# Design review: a nanobody against ribonuclease VapC

The target was ribonuclease VapC from Actinomycetes: MTYLLDTNVISELRKSSRVANPSVRAWVAARRPSELYLSVITVMEIEIGIGRVERRDSVQGKRLRSWLEDEVLDVFAGRILDLDLASARRAAQSHVPDPRPERDTMIAATASEHGMTVVTRNTKDFSQLGVPTIDPWTS

Starting nanobody, numbered sequentially like the target: QVQLVESGGGLVQVGGSLRLSCVVSGSTFSKSYMGWYRQAPGKRREMVADIILGGLTGYAGSVKGRFTISRDNAKKTSYLQMNNVKPEDTGVYYCRLSNDDDYWGQGTQVTVSS

All structures and effects on binding described here were computed by a structure prediction model, and none was measured in a laboratory.

## 1. Tyr33 in CDR1

With tryptophan in place of Tyr33, the nanobody was expected to be a much stronger binder. Tyrosine had rested against target Val28, Ala29 and Pro33; tryptophan kept those contacts and also reached Arg32 and Leu36. The larger ring probably covered this mostly nonpolar patch more fully. This variant became the current lead.

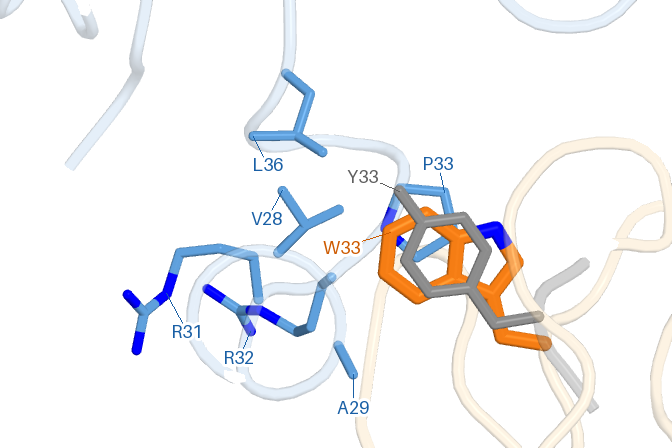
Tryptophan (orange) in place of binder Tyr33 (gray), with target Val28, Ala29, Arg32, Pro33 and Leu36 (blue). Each close-up shows one of several predicted models, with close polar atoms joined by dashes; the description keeps to bonds found in a majority of the models.

## 2. Thr57 and Ser98

Lysine in place of Thr57, together with histidine in place of Ser98, was expected to give a much weaker binder than the current lead. Both original residues had only grazed the target, and the variant could not be placed reliably. Lysine may have been repelled by target Arg25, but neither edit was tested alone.

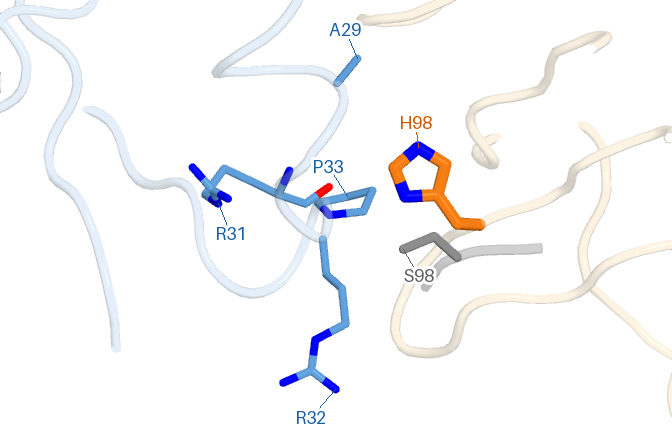
Histidine in place of binder Ser98, with target Arg31, Arg32 and Pro33.

## 3. Gly55 in CDR2

Threonine in place of Gly55 made for a weaker predicted binder. Glycine had made no lasting contact, whereas threonine touched and hydrogen-bonded to target Glu71. Elsewhere, however, target Arg32 lost its contact with binder Trp33 and its hydrogen bond with binder Asp100, which may have outweighed the local gain.

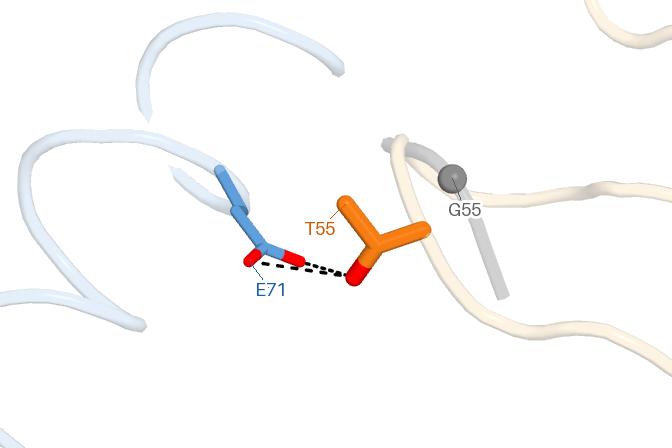
Threonine in place of binder Gly55, with target Glu71.

## 4. Ser98 in CDR3

A variant with leucine in place of Ser98 was expected to bind more weakly. Leucine settled against target Arg32, which serine had only brushed. Binder Trp33 gained hydrogen bonds to the target backbone and contact with Val75, but lost its packing against Val28, Arg32 and Leu36, apparently a poor exchange.

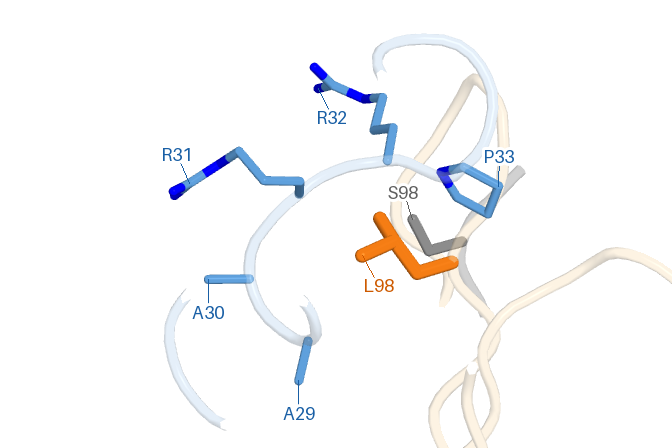
Leucine in place of binder Ser98, with target Arg31, Arg32 and Pro33.

## 5. Asp50 and Ser98

This variant combined leucine in place of Asp50 with leucine in place of Ser98, and was expected to be a much weaker binder. No dependable complex emerged. The edit at 98 had already been unfavorable alone, and removing the salt bridge between binder Asp50 and target Arg25 probably added to the damage.

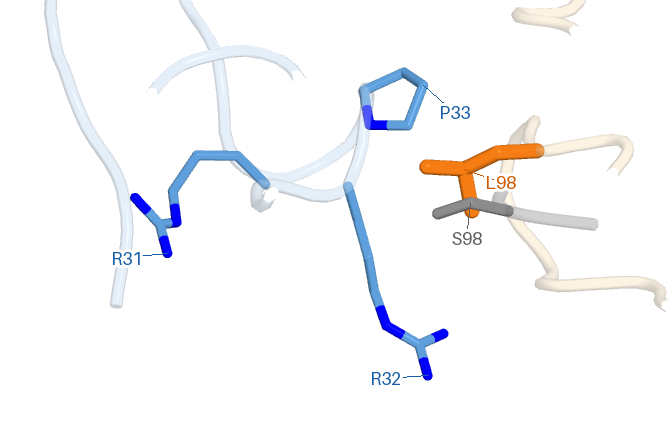
Leucine in place of binder Ser98, with target Arg31, Arg32 and Pro33.

## 6. Asn99 and Asp102 in CDR3

Tyrosine in place of Asn99 and asparagine in place of Asp102 together gave a stronger predicted binder. Where Asn99 had scarcely met the target, tyrosine lay against target Pro33 and formed backbone hydrogen bonds with Ser34. Position 102 gave up its contact with target Arg32.

Binder Trp33 also gained hydrogen bonds to the backbone of target Val28 and Arg31, and exchanged Arg32 and Leu36 for Val75. The new contacts plausibly explained the gain, though the edits were not separated. Both were carried into the current lead.

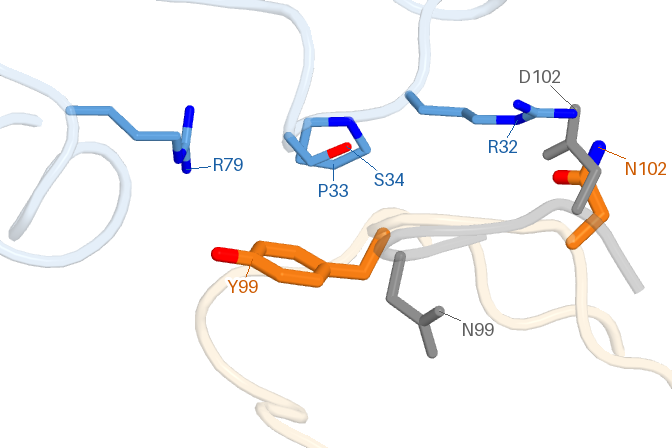
Tyrosine in place of binder Asn99 and asparagine in place of Asp102, with target Arg32, Pro33 and Ser34.

## 7. Trp33 in CDR1

With isoleucine in place of Trp33, a much weaker binder was predicted. Isoleucine still touched target Ala29 and Pro33 but no longer reached Val28 or Val75. It also lacked the ring NH needed to hydrogen-bond to the target backbone, suggesting that nonpolar character alone was insufficient here.

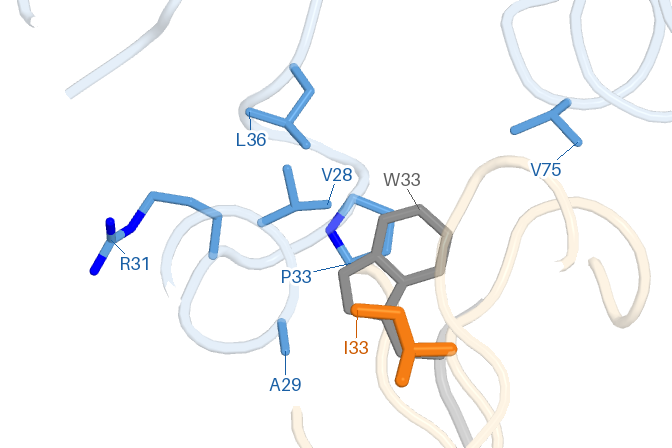
Isoleucine in place of binder Trp33, with target Val28, Ala29, Pro33 and Val75.

## 8. Lys31 in CDR1

Glycine in place of Lys31 left expected binding about the same. Lysine had leaned on target Val75, while glycine only skimmed Val75 and Pro33, so the lysine side chain seemed to contribute little. The edit was not kept.

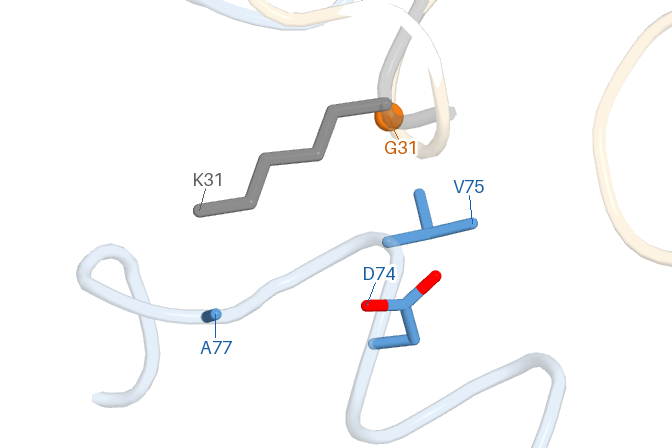
Glycine in place of binder Lys31, with target Asp74, Val75 and Ala77.

## 9. Leu56 in CDR2

The variant with asparagine in place of Leu56 was expected to bind about as well as the current lead. Leucine had packed against target Leu13, Ser17, Ala20 and Arg25. Asparagine kept the first two contacts and added hydrogen bonds to target Arg25 and the backbone of Leu13 and Lys15. These apparently compensated for the lost packing, but Leu56 was retained.

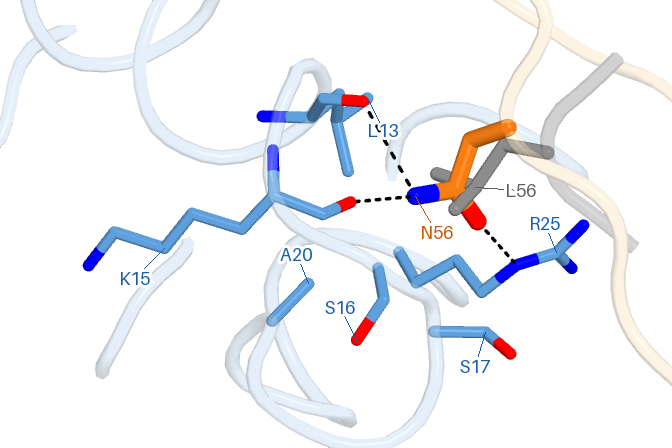
Asparagine in place of binder Leu56, with target Leu13, Lys15, Ser17 and Arg25.

## 10. Met34 in CDR1

Isoleucine in place of Met34 made no appreciable difference to predicted binding. Neither residue held a steady contact with the target, consistent with a side chain that usually points into the nanobody core. Methionine stayed.

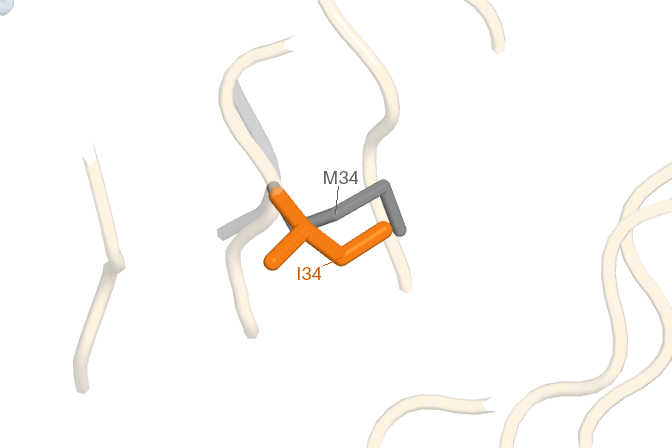
Isoleucine in place of binder Met34, with no target residue close enough to be drawn.

## 11. Tyr99 in CDR3

Threonine in place of Tyr99 was expected to yield a much weaker binder. The packing against target Pro33 and the hydrogen bonds with Ser34 fell away, and binder Trp33 reverted to its earlier contacts. This single edit showed that Tyr99 mattered in the model, perhaps because its ring held the loop where the backbone could pair with the target.

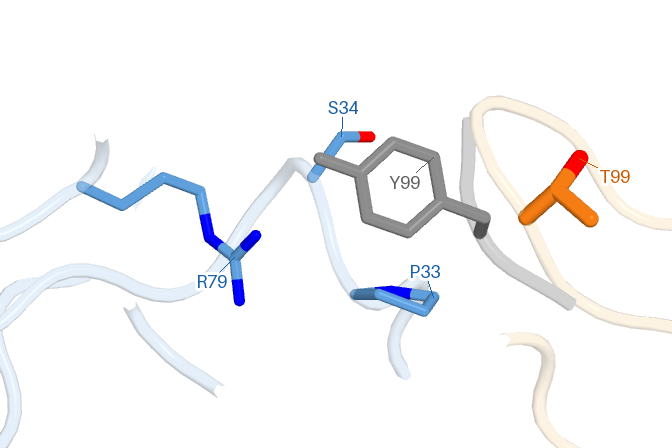
Threonine in place of binder Tyr99, with target Pro33, Ser34 and Arg79.

## 12. Trp33 in CDR1

For serine in place of Trp33, the prediction was a much weaker binder. Of tryptophan's packing and hydrogen bonds, only a faint contact with target Pro33 remained, and several CDR2 contacts went too. Serine can donate a hydrogen bond, but was presumably too short to reach the target backbone or cover the patch.

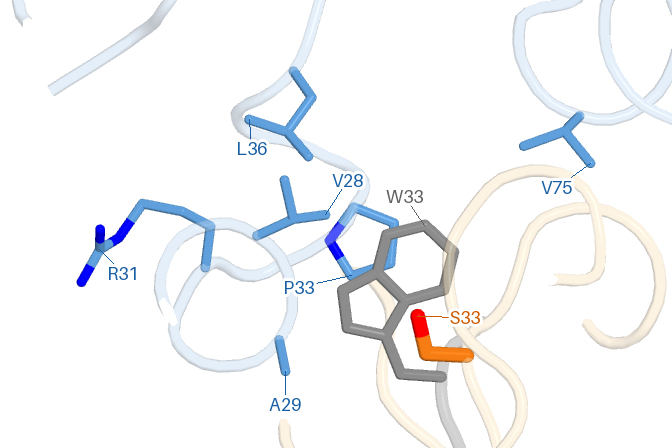
Serine in place of binder Trp33, with target Val28, Ala29, Pro33 and Val75.

## 13. Asp50 and Tyr99

Carrying glutamate in place of Asp50 and serine in place of Tyr99, this variant was expected to bind much more weakly. The original residues had engaged target Arg25 and the Pro33–Ser34 segment respectively; the variant had no trustworthy placement. Loss of the tyrosine ring could have been enough, so the effect of the longer acid remained unresolved.

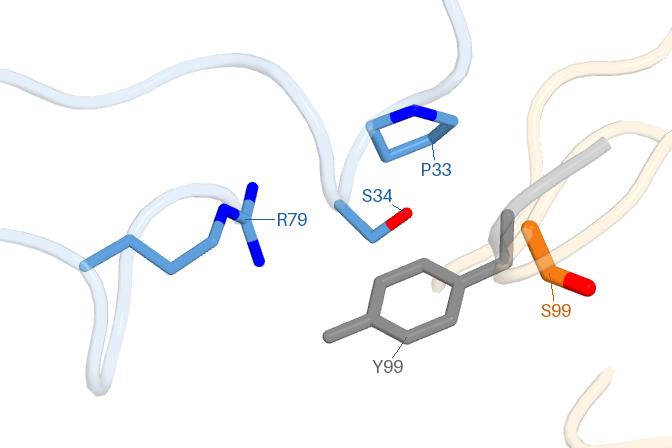
Serine in place of binder Tyr99, with target Pro33, Ser34 and Arg79.

## 14. Lys31 and Tyr99

Histidine in place of both Lys31 and Tyr99 produced a much weaker predicted binder. His31 hydrogen-bonded to target Asp74, where lysine had touched Val75. His99 kept the bonds with target Ser34 but lost the packing against Pro33, and binder Trp33 lost its bonds to the target backbone. Pairing with Ser34 thus seemed insufficient, although either edit could have contributed.

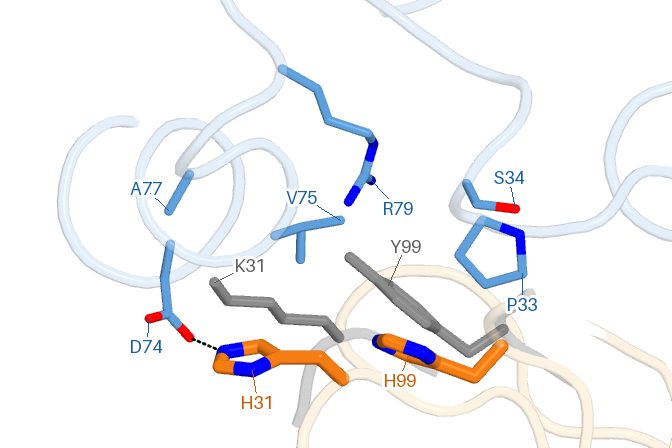
Histidines in place of binder Lys31 and Tyr99, with target Pro33, Ser34, Asp74 and Val75.

## 15. Gly58 in CDR2

With aspartate in place of Gly58, the nanobody was expected to be a stronger binder. Aspartate packed against target Arg25, which glycine had hardly reached. Its negative charge probably suited the arginine, although no salt bridge was modelled for it. The edit joined the current lead.

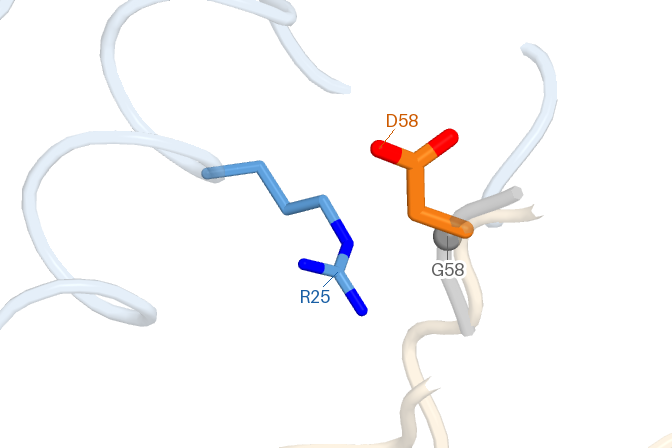
Aspartate in place of binder Gly58, with target Arg25.

## 16. Leu56 in CDR2

Tryptophan in place of Leu56 was expected to make a much weaker binder. It kept most of leucine's contacts, losing target Ser16, but neighboring binder Thr57 lost its hydrogen bonds with target Ser17 and Arg25. Since the smaller asparagine had been tolerated, the bulky ring may have displaced the loop.

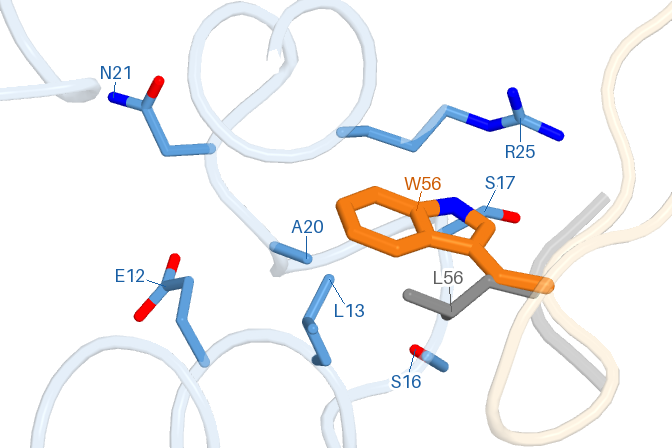
Tryptophan in place of binder Leu56, with target Leu13, Ser16, Ser17, Ala20 and Arg25.

## 17. Ser30 and Ser32 in CDR1

Aspartate in place of Ser30, paired with proline in place of Ser32, led to a much weaker predicted binder. Ser30 had hydrogen-bonded to target Asp74, whereas aspartate set a like charge beside it. Pro32 lost serine's faint contact with target Pro33, and binder Trp33 lost its bonds to the target backbone. Repulsion, a distorted loop or both may have outweighed a new salt bridge from binder Lys31 to target Asp74.

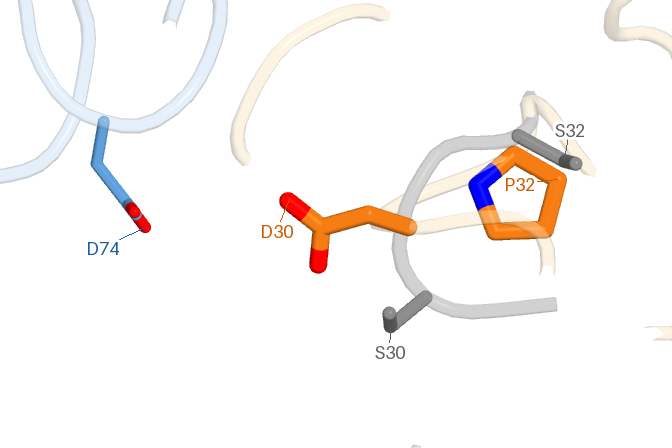
Aspartate in place of binder Ser30 and proline in place of Ser32, with target Asp74 and the old binder laid onto the new pose.

## 18. Ile52 in CDR2

With glutamate in place of Ile52, the expectation was a much weaker binder. Isoleucine had sat against target Arg25, Val28 and Ala29, and the variant found no convincing binding position. Burying a charge against the two nonpolar residues probably cost more than the nearby arginine could repay.

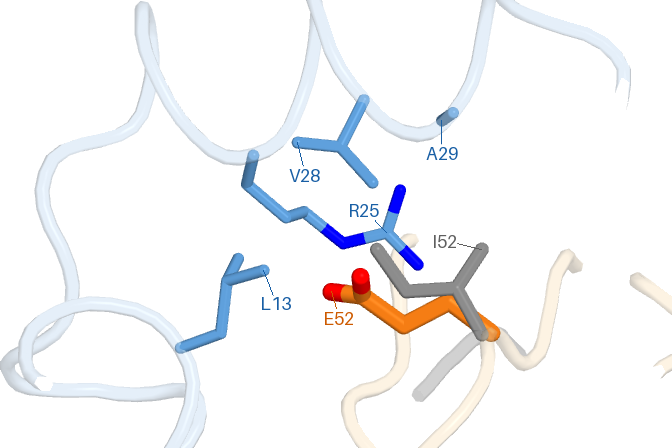
Glutamate in place of binder Ile52, laid onto the earlier design's pose, with target Arg25, Val28 and Ala29.

## The final design and what the target wants

The best design came from variant 15: QVQLVESGGGLVQVGGSLRLSCVVSGSTFSKSWMGWYRQAPGKRREMVADIILGGLTDYAGSVKGRFTISRDNAKKTSYLQMNNVKPEDTGVYYCRLSYDDNYWGQGTQVTVSS

It carried tryptophan in place of Tyr33, aspartate in place of Gly58, tyrosine in place of Asn99 and asparagine in place of Asp102. Its interface was modelled with confidence, and it was expected to be a much stronger binder than the starting nanobody.

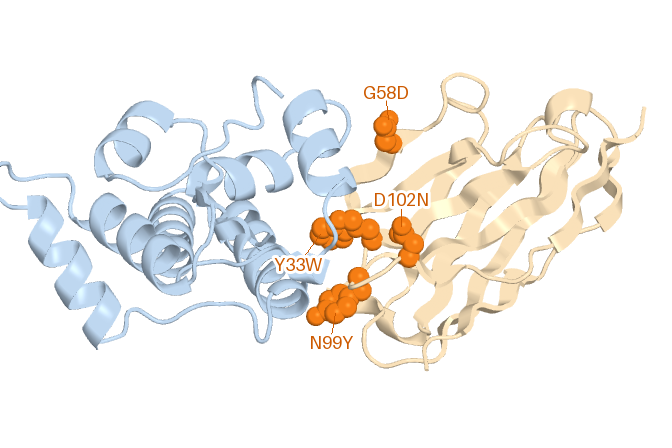
The final complex, with the target pale blue, the binder pale orange and the side chains that differ from the start as orange spheres.

The predictions favored two large aromatic binder residues around target Pro33. Tryptophan at 33 combined broad packing with hydrogen bonds to the target backbone, and tyrosine at 99 combined packing with backbone pairing to target Ser34. Around target Arg25, they favored aspartates at binder positions 50 and 58, nonpolar isoleucine at 52, and a medium-sized leucine or asparagine at 56. Binder positions 31 and 34 tolerated the single edits tried.

On the binder, the predictions argued against smaller residues at 33 or 99, an acid at 52, a bulky ring at 56, threonine at 55 and leucine at 98. Paired edits suggested, less firmly, keeping Asp50 and avoiding negative charge beside target Asp74. New contacts did not by themselves improve predicted binding, and preserving those around target Arg25 and Pro33 appeared to matter more.